Shaping an antibody interface against an ASCH domain protein

A surface that mixes charged side chains with aromatic rings and prolines poses an awkward chemical problem. Each charge that a binder covers gives up water and needs compensation, while the nonpolar groups beside it need a close fit. The site considered here, on an ASCH domain-containing protein from Actinomycetes, is such a surface, and the binder is an antibody Fv. All structures and effects come from computing and comparing models of the complex, and none is measured.

Target sequence: MTERRINIRKPYFDLIKNGVKTVEVRVGYPGMRKIAAGQVLVFRSGDESCRTEVVKVVEYPSFEAMADAEDIAAIGGDMGRGELLAACRDIYPPEKEALGVLAIHLRRPTT

Starting antibody: VH: QVQLVQSGAEVKKPGASVKVSCKAFGYIDDEDDIHWVRQAPGQGLEWVGWIIPEIGLTNYAQKFQGRVTMTRDTSISTAYMELSRLRSDDTAVYYCARESEEDSGFDIWGQGTMVTVSS VL: DIQMTQSPSSVSASVGDRVTIACRASESISTNLNWYQQRPGKAPQLLIYAANYLQSGVPSRFSGSGSGTDFTLTINSLQPEDFATYYCQQYGSYAITFGGGTKLEIK

Predicted starting complex, target first:
């Protein structure tokens, strides 16, 4: 299966690399909806990269629904719920949130 | 090799409309946003808005709300920006630029389209 | 909208000099700031993203720093090709804004 490269902002990249962040949040672009369990995602930040494997993808109708259902620490580390929602809404306007919110569950690949 | 190629220069009178095209070559990415940015002669960069070409969803800077329309034709990998009720201060180079869904900045720019609005 | 104040508006410098260009945001944008270089008659080119990461192919003499509201672009040991206009751009919110630009001219 072909690896898929995904750019990510540095603070969240560091959380994935350190094993704190195990859930990545995206909106439902057609290309994002192709991500499925078992796929390898290679996150990039500058010249750095980190390999992960998708465990599952859970869809929510909103960031609030996702925040109610998911472990906040697994998404944003030491962010609180309000801080996480503000960050998501700063990245994604309401029109993009309306595409659907994808919670992509990740693990380190087995070697 | 990703490239954005824009339509040619336009000269318009005040009150007219202009439609600029931006054709994408060398990739297929159903996660890209196409942004439009303009630059008046001797001035800085000004964001106009974005479109998601795959689905046609748009967002416009408040300054342009009601005067700009962004569309696309996915069959020819082309995005469009139409600006109506032109006035002399709309004279600018209009750029299209790609942003990957992950906020990697505008990493690919079209060559720019000069739009001149004069009586 | 988040206002970006860029200074100076122009700077005159010689090849080999070190130049620092500043951007200030009207509210915190964390590290959500990009820098662009625009040579005369050309489209802008992405130089630095996320405040301090060099875009692929950008020489190591360029560096960015800052977080929150105050950001800098530094060019160490200026080269002839570096004489251009530089813009910062915030994406701390989806309503994108640019700084006013800094024109770097040869002394």
């Amino acid at each position: 299966m072909t690896e898929r490269r995904i750019n990510i902002r540095k603070p969240y990249f560091d959380l994935i690399k350190n094993g704190v962040k195990t859930v990545e949040v995206r909106v439902g672009y057609p290309g994002m909806r192709k991500i499925a369990a078992g796929q390898v995602l290679v996150f990039r930040s500058g010249d750095e990269s980190c390999r992960t494997e998708v465990v599952k993808v859970v869809e929510y109708p909103s960031f609030e629904a996702m925040a109610d259902a998911e472990d906040i620490a697994a998404i944003g580390g030491d962010m609180g719920r309000g801080e996480l929602l503000a960050a998501c809404r700063d990245i994604y306007p309401p029109e993009k949130e309306a595409l659907g919110v994808l919670a992509i569950h990740l693990r380190r690949p087995t070697t | 090799q990703v490239q954005l190629v824009q339509s040619g220069a336009e000269v318009k009178k005040p009150g007219a409309s202009v439609k600029v095209s931006c054709k994408a070559f060398g990739y297929i990415d159903d996660e890209d946003d196409i942004h439009w940015v303009r630059q008046a002669p001797g001035q800085g960069l000004e964001w106009v808005g974005w479109i998601i070409p795959e689905i046609g969803l748009t967002n416009y800077a408040q300054k342009f709300q009601g005067r700009v329309t962004m569309t696309r034709d996915t069959s020819i990998s082309t995005a469009y920006m139409e600006l109506s009720r032109l006035r002399s201060d709309d004279t600018a180079v209009y750029y299209c630029a790609r942003e990957s869904e992950e906020d990697s900045g505008f990493d690919i720019w079209g060559q720019g389209t000069m739009v001149t609005v004069s009586s | 909208d988040i206002q970006m104040t860029q200074s100076p508006s122009s700077v005159s410098a010689s090849v080999g000099d070190r130049v620092t260009i500043a951007c200030r945001a009207s509210e915190s944008i964390s590290t959500n700031l990009n820098w662009y270089q625009q040579r005369p008659g050309k489209a802008p080119q992405l130089l630095i993203y996320a405040a301090n990461y060099l875009q692929s192919g950008v020489p190591s003499r360029f560096s960015g720093s800052g977080s929150g509201t105050d950001f800098t672009l530094t060019i160490n040991s200026l080269q002839p090709e570096d004489f251009a206009t530089y813009y910062c751009q915030q994406y701390g919110s989806y309503a994108i804004t640019f700084g006013g630009g800094t024109k770097l001219e040869i002394k």

Numbering is sequential along each chain and follows no antibody scheme. Antibody residues are marked heavy or light, and all others belong to the target. At the start, the heavy chain faces the target's Arg4, Arg26, Tyr29 and Lys96, while the light chain reaches Arg9, Lys10 and Pro93. Each trial mutates the best design so far, called the parent.

Trial 1 combines heavy N59I/S104G with light Y91W/G92Y. Heavy Asn59 hydrogen-bonds to the target's Glu95, and light Tyr91 rests against Arg9, while heavy Ser104 and light Gly92 only graze Asn7 and Asp90, respectively. Predicted affinity falls sharply, and the parent is kept. The variant has no reliable placement on the target. Larger rings side by side may crowd light CDR3, but no mutation can be singled out.

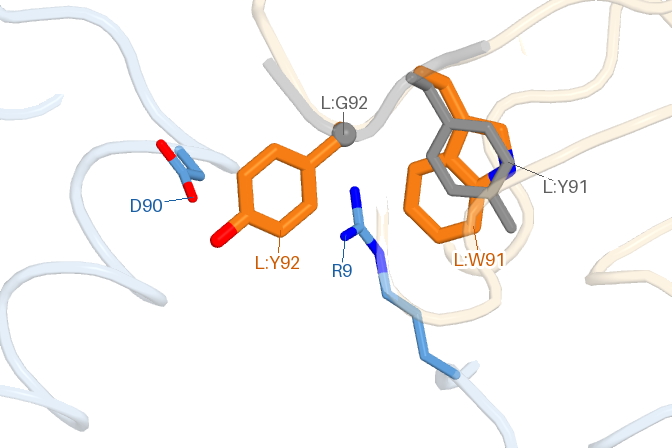
Light Y91W/G92Y is laid onto the parent's pose near target Arg9 and Asp90, with old side chains gray, new ones orange and target residues blue. Throughout, dashed lines are the polar contacts of just the one model drawn; the discussion ignores those that don't recur across predictions.

Trial 2 makes heavy D30I/L57K/E102D and light Y53I. Heavy Asp30 forms a salt bridge with Lys34, as heavy Glu102 does with Arg26; heavy Leu57 lies against Glu95, and light Tyr53 against Lys10. The calculation strongly disfavors the set, which is dropped. The resulting model is too uncertain to read contacts from, though replacing a paired carboxylate with isoleucine is one plausible cost.

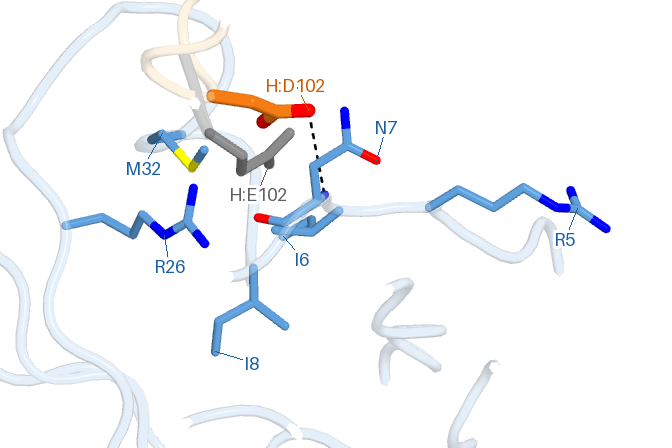
Heavy E102D is shown with target residues including Asn7, Arg26 and Met32.

Trial 3 introduces heavy E31M/D103R and light Y53R/Y91D. Heavy Glu31 pairs with Arg4 and heavy Asp103 with Arg9, while light Tyr53 and light Tyr91 contact Lys10 and Arg9. Predicted binding is much weaker, so the parent stays. No dependable pose emerges. Placing arginines beside the target's Arg9 and Lys10 may create repulsion.

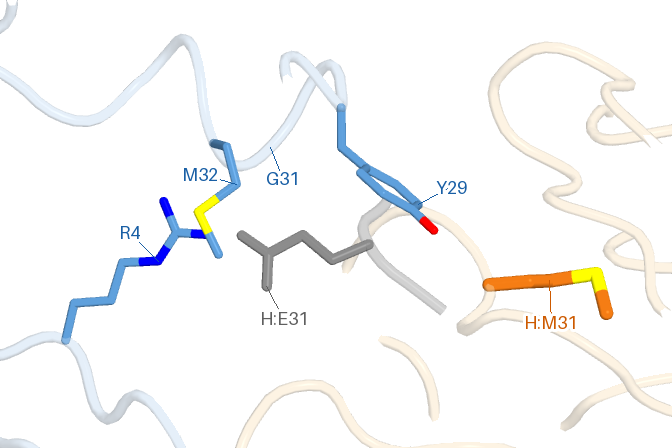
Heavy E31M is laid onto the parent's pose beside target Arg4, Tyr29, Gly31 and Met32.

Trial 4 tests heavy W50E/E101V. Heavy Trp50 lies against Lys96, and heavy Glu101 pairs with Arg26, touches Tyr29 and hydrogen-bonds to Tyr92. The pair is predicted to be highly deleterious and is discarded. Again the complex cannot be modelled with confidence. Losing the broad tryptophan ring could be costly, but this trial cannot separate the two mutations.

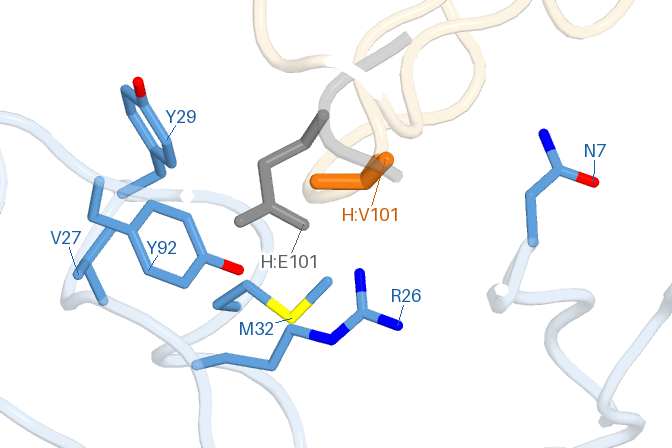
Heavy E101V appears among target residues including Arg26, Tyr29 and Tyr92.

Trial 5 is the single mutation heavy E31D. The glutamate, in heavy CDR1, forms a salt bridge with Arg4 and lies against Tyr29, Gly31 and Met32. Predicted affinity rises, and the variant becomes the parent. Heavy Asp31 keeps the salt bridge and adds hydrogen bonds to the backbone of Gly31 and Met32. Being one methylene shorter probably sets the carboxylate against the start of this target helix, where exposed backbone amides welcome a negative charge.

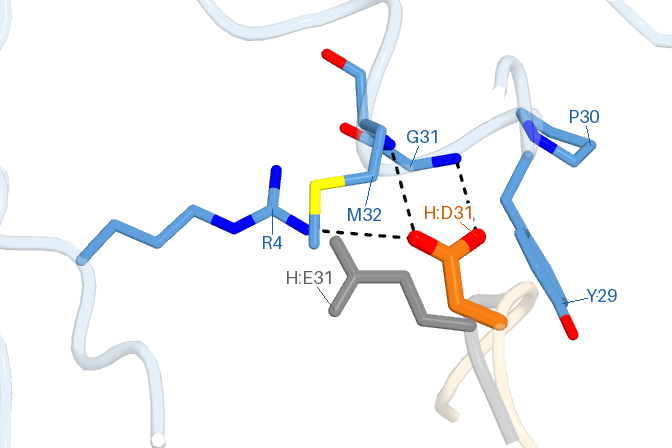
Heavy E31D is shown with target Arg4 and the stretch from Tyr29 to Met32.

Trial 6 makes heavy D30A next door, where the aspartate pairs with Lys34. This is predicted to diminish binding and is not kept. Alanine makes no lasting contact, and the antibody shifts, losing packing between heavy Ile55 and Leu99 and even between light Asn32 and Arg9. The aspartate therefore seems to help orient the whole Fv.

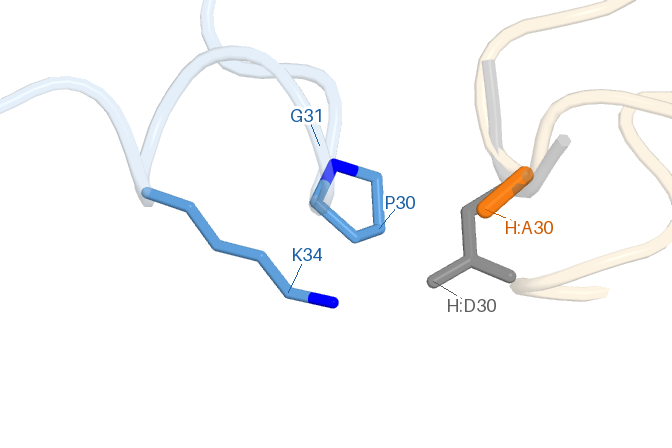
Heavy D30A is shown near target Pro30, Gly31 and Lys34.

Trial 7 applies light N32F/G92K. Light Asn32 touches and hydrogen-bonds to Arg9, whereas light Gly92 scarcely reaches Asp90. The calculation favors the pair, and both mutations are carried forward. Light Phe32 lies against Arg9 and Pro11, light Lys92 forms a salt bridge with Asp90, and light Tyr94 gains contact with Ile91. An aromatic face suits arginine's flat guanidinium group, and lysine gives the target's acid a partner, so either or both may account for the gain.

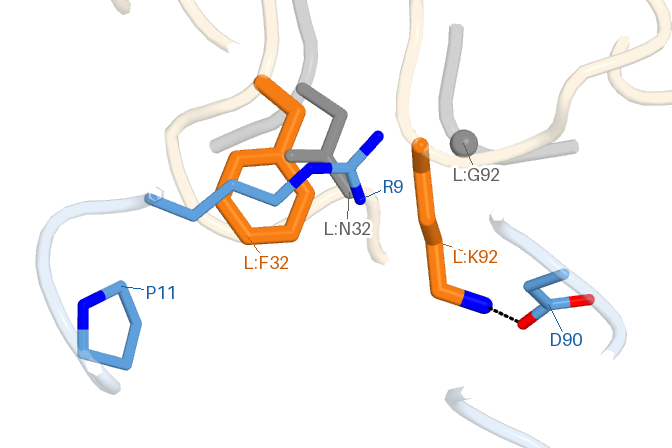
Light N32F/G92K is shown with target Arg9, Pro11 and Asp90.

Trial 8 combines heavy E102I/S104K/G105I with light Y91M. In this parent, heavy Glu102 pairs with Arg9, heavy Ser104 grazes Asn7, and heavy Gly105 has no stable contact. Light Tyr91 touches Arg9 and hydrogen-bonds to it through its own backbone. Predicted binding is stronger, and all four enter the parent. Heavy Ile102 now meets Tyr92, and heavy Lys104 lies along Ile91 and hydrogen-bonds to its backbone. Heavy Ile105 makes no steady contact, and light Met91 retains the backbone bond. The new grip on Ile91 and Tyr92 may outweigh the lost salt bridge.

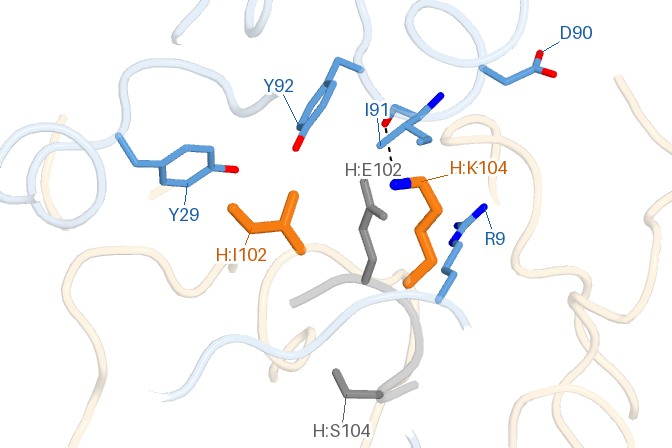
Heavy E102I/S104K is shown near target Arg9, Ile91 and Tyr92, with the old binder laid onto the new pose.

Trial 9 makes heavy D33E/E54A/K104I and light F32Q. Heavy Asp33 bonds to Tyr29 and Lys96, heavy Glu54 touches Pro30, heavy Lys104 holds Ile91, and light Phe32 covers Arg9 and Pro11. Predicted affinity falls steeply, leaving the parent in place. Heavy Glu33 preserves the aspartate's interactions, but the other new residues hardly reach the target. Light Lys92 and light Tyr94 also lose their hold around Asp90 and Ile91, which suggests that the contacts on this patch support one another.

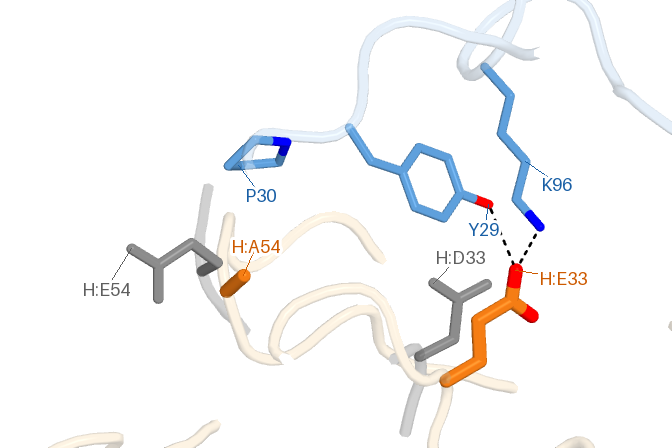
Heavy D33E/E54A is shown with target Tyr29, Pro30 and Lys96.

Trial 10 tests light S93Y, at a serine that just brushes Asp90. The mutation is disfavored by the calculation and set aside. The tyrosine finds no consistent partner, and neighboring light Tyr94 loses contact with Ile91, perhaps because the added bulk disturbs the loop.

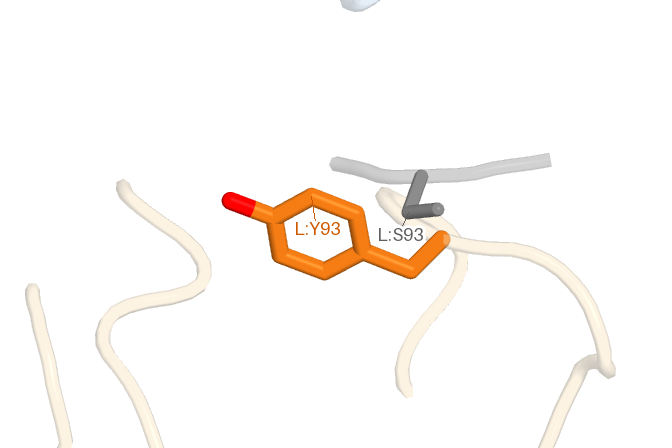
Light S93Y is shown with the old binder laid onto the new pose and no target residue close enough to draw.

Trial 11 makes heavy D103L, at an aspartate that by now only skims Asn7 and Arg9. The change is predicted to be roughly neutral, so the parent is retained. Leucine fits against both residues, and its backbone hydrogen-bonds to Arg9. Some contacts appear elsewhere, but light Met91 loses its bond to Arg9 and light Tyr94 its backbone bond to Asp90. Gains and losses may simply cancel.

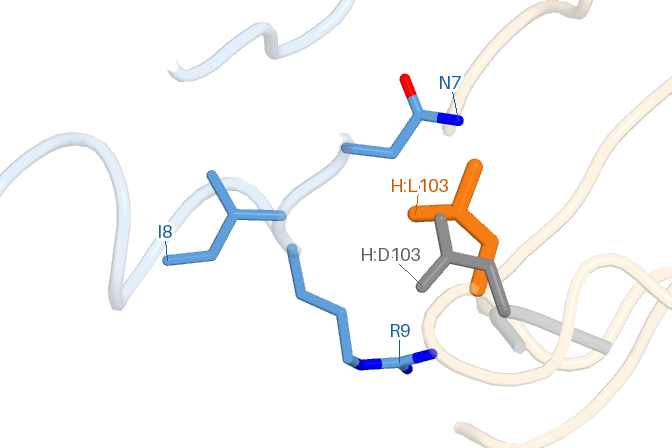
Heavy D103L is shown beside target Asn7, Ile8 and Arg9.

Trial 12 combines heavy I28T/E101V with light T31N/A95P. Of the old residues, only heavy Glu101 has even a marginal contact, with Asn7 and Arg26. The set is predicted to boost binding and is adopted. Heavy Val101 nestles against Tyr29 and Tyr92, light Asn31 grazes Arg9, and the other two make no steady contact. The pose also shifts: heavy Asp29 engages Arg4 and heavy Asp30 reaches Ile6, while the salt bridges from heavy Asp30 to Lys34 and heavy Asp31 to Arg4 disappear.

A small nonpolar side chain plausibly suits the tyrosines better than a poorly paired acid, although the credit cannot be assigned to it alone. Heavy E101V also appears in trial 4, so that loss may reflect heavy W50E or the different parent.

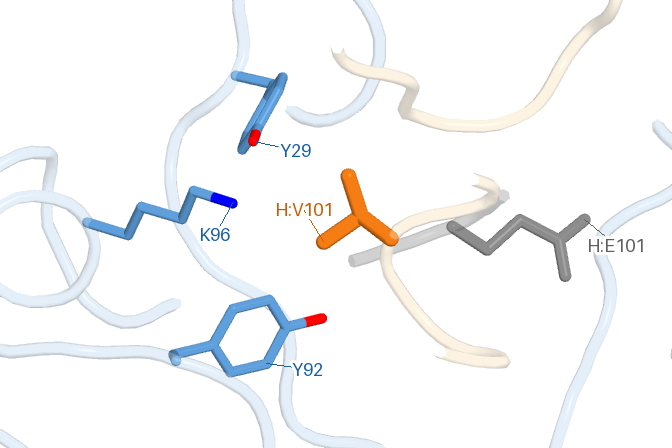
Heavy E101V is shown with target Tyr29, Tyr92 and Lys96, with the old binder laid onto the new pose.

Trial 13 repeats heavy D103L in the current parent, where the aspartate hydrogen-bonds to Asn7 and, through its backbone, to Arg9. The mutation is predicted to be beneficial and is kept. Leucine preserves the backbone bond and presses against both residues, although heavy Lys104 loses its hydrogen bond to Ile91. The light-chain losses of trial 11 do not accompany it here, so the shifted pose may accommodate leucine better. The same mutation can have a different value in a different parent.

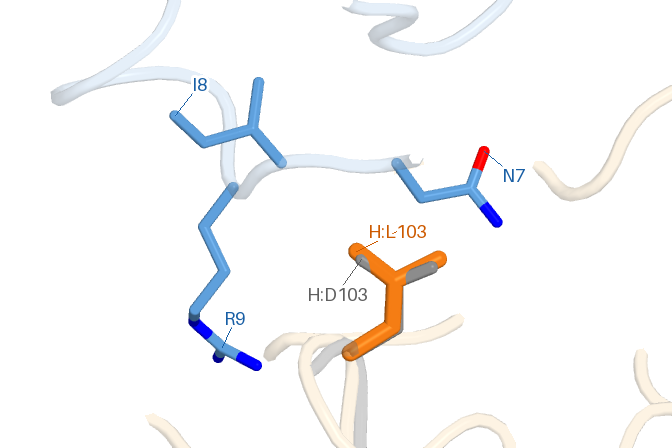
Heavy D103L is shown in this background with target Asn7, Ile8 and Arg9.

Trial 14 introduces heavy D29F/D32S/I102E/F106S. Heavy Asp29 holds Arg4, heavy Asp32 brushes Tyr29, heavy Ile102 now lies against Asn7 and Arg26, and heavy Phe106 has no stable target contact. Predicted binding is far weaker, and the parent stands. Heavy Glu102 gains a salt bridge with Arg26, but heavy Phe29 loses hold of the target, and heavy Asp30 gives up Ile6, the backbone of Asn7 and its own salt bridge with Arg26. The new ion pair apparently cannot repay the disruption of heavy CDR1.

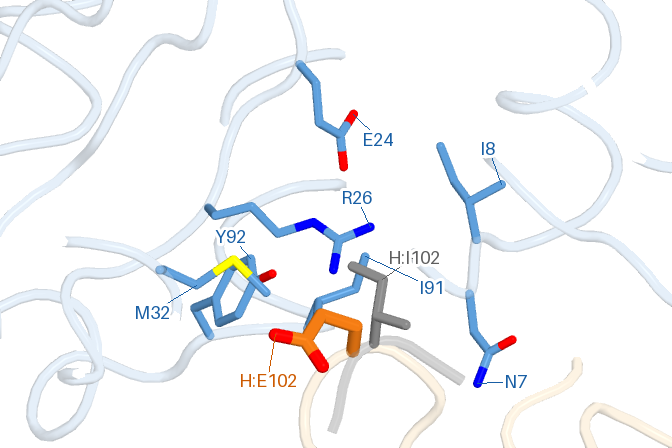
Heavy I102E appears among target residues including Asn7, Glu24, Arg26 and Tyr92.

Trial 15 makes heavy D29Y/I102P and light A50E/K92H. Heavy Asp29 contacts Arg4, heavy Ile102 contacts Asn7 and Arg26, light Ala50 grazes Arg9, and light Lys92 pairs with Asp90. The calculation heavily disfavors this variant, and it is rejected. Salt bridges form from light Glu50 to Arg9 and heavy Asp31 to Arg4, but light His92 scarcely reaches Asp90, heavy Tyr29 has no lasting contact, and heavy Asp30 loses the same partners as in trial 14. That recurrence hints that a ring at heavy position 29, the loss of heavy Ile102, or both unsettle this region.

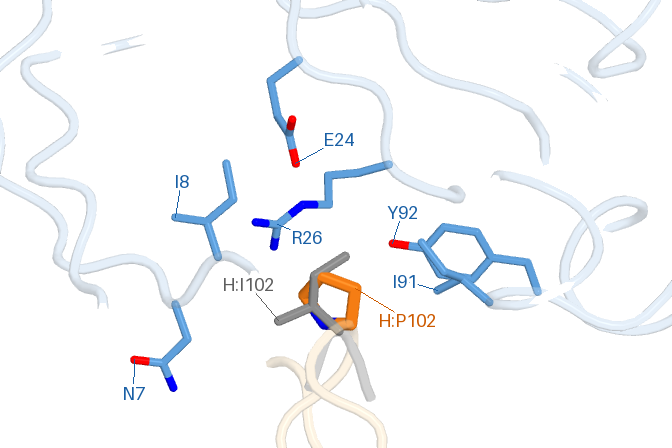
Heavy I102P appears among target residues including Asn7, Arg26, Ile91 and Tyr92.

Trial 16 tests heavy N59K, at the asparagine that hydrogen-bonds to Glu95. Predicted affinity is essentially unchanged, and the parent remains. Lysine makes a salt bridge with Glu95, while light Phe32 loses contact with Arg9. Once the cost of shedding water is paid, the ion pair may be worth little more than the hydrogen bond.

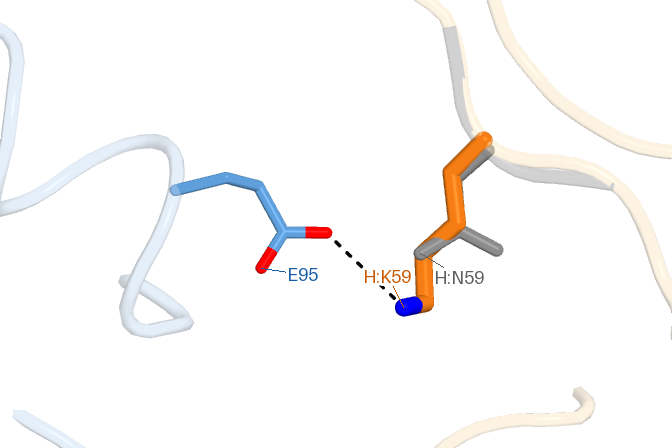
Heavy N59K is shown with target Glu95.

The best design overall is the one from trial 13, carrying heavy I28T/E31D/E101V/E102I/D103L/S104K/G105I and light T31N/N32F/Y91M/G92K/A95P. Its predicted binding is far stronger than that of the starting antibody, and its interface is modelled with confidence.

Final antibody: VH: QVQLVQSGAEVKKPGASVKVSCKAFGYTDDDDDIHWVRQAPGQGLEWVGWIIPEIGLTNYAQKFQGRVTMTRDTSISTAYMELSRLRSDDTAVYYCARESVILKIFDIWGQGTMVTVSS VL: DIQMTQSPSSVSASVGDRVTIACRASESISNFLNWYQQRPGKAPQLLIYAANYLQSGVPSRFSGSGSGTDFTLTINSLQPEDFATYYCQQMKSYPITFGGGTKLEIK

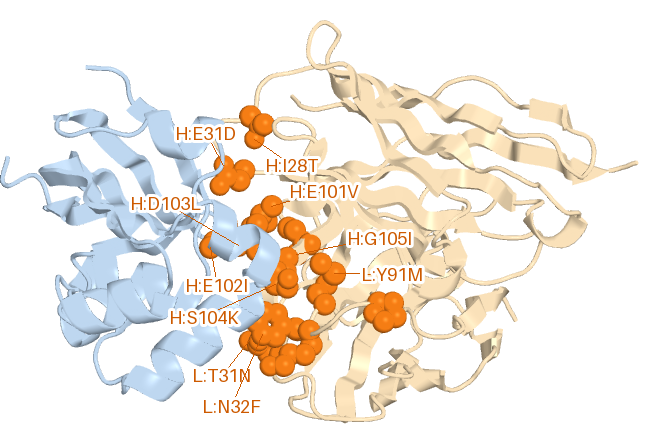
The whole final complex is shown with the target pale blue, the binder pale orange and side chains that differ from the start as orange spheres.

The predictions favor a binder with an acidic heavy CDR1 and a largely nonpolar tip on heavy CDR3. Aspartates at heavy 29, 30 and 33 meet the target's Arg4, Arg26 and Lys96, respectively, and heavy Asp31 sits against Tyr29 and Met32. Aliphatic residues at heavy 101 to 103 cover Tyr29, Tyr92, Asn7, Arg26 and Arg9, while heavy Lys104 lies along Ile91. Heavy CDR2 keeps its original packing, with heavy Trp50, heavy Ile52 and heavy Ile55 around Lys96, Tyr29 and Pro30. On the light chain, the predictions favor an aromatic ring at 32 beside Arg9 and a lysine at 92 opposite Asp90. Several of these preferences rest on mutations made together.

The calculation disfavors trimming heavy Asp30 to alanine and placing tyrosine at light 93. With less certainty about the cause, it also disfavors sets that put rings at heavy 29, replace heavy Trp50, bring arginines close to the target's Arg9 and Lys10, or loosen the hold on Asp90 and Ile91. A new salt bridge is not enough to raise predicted affinity, and should be weighed against the contacts it displaces.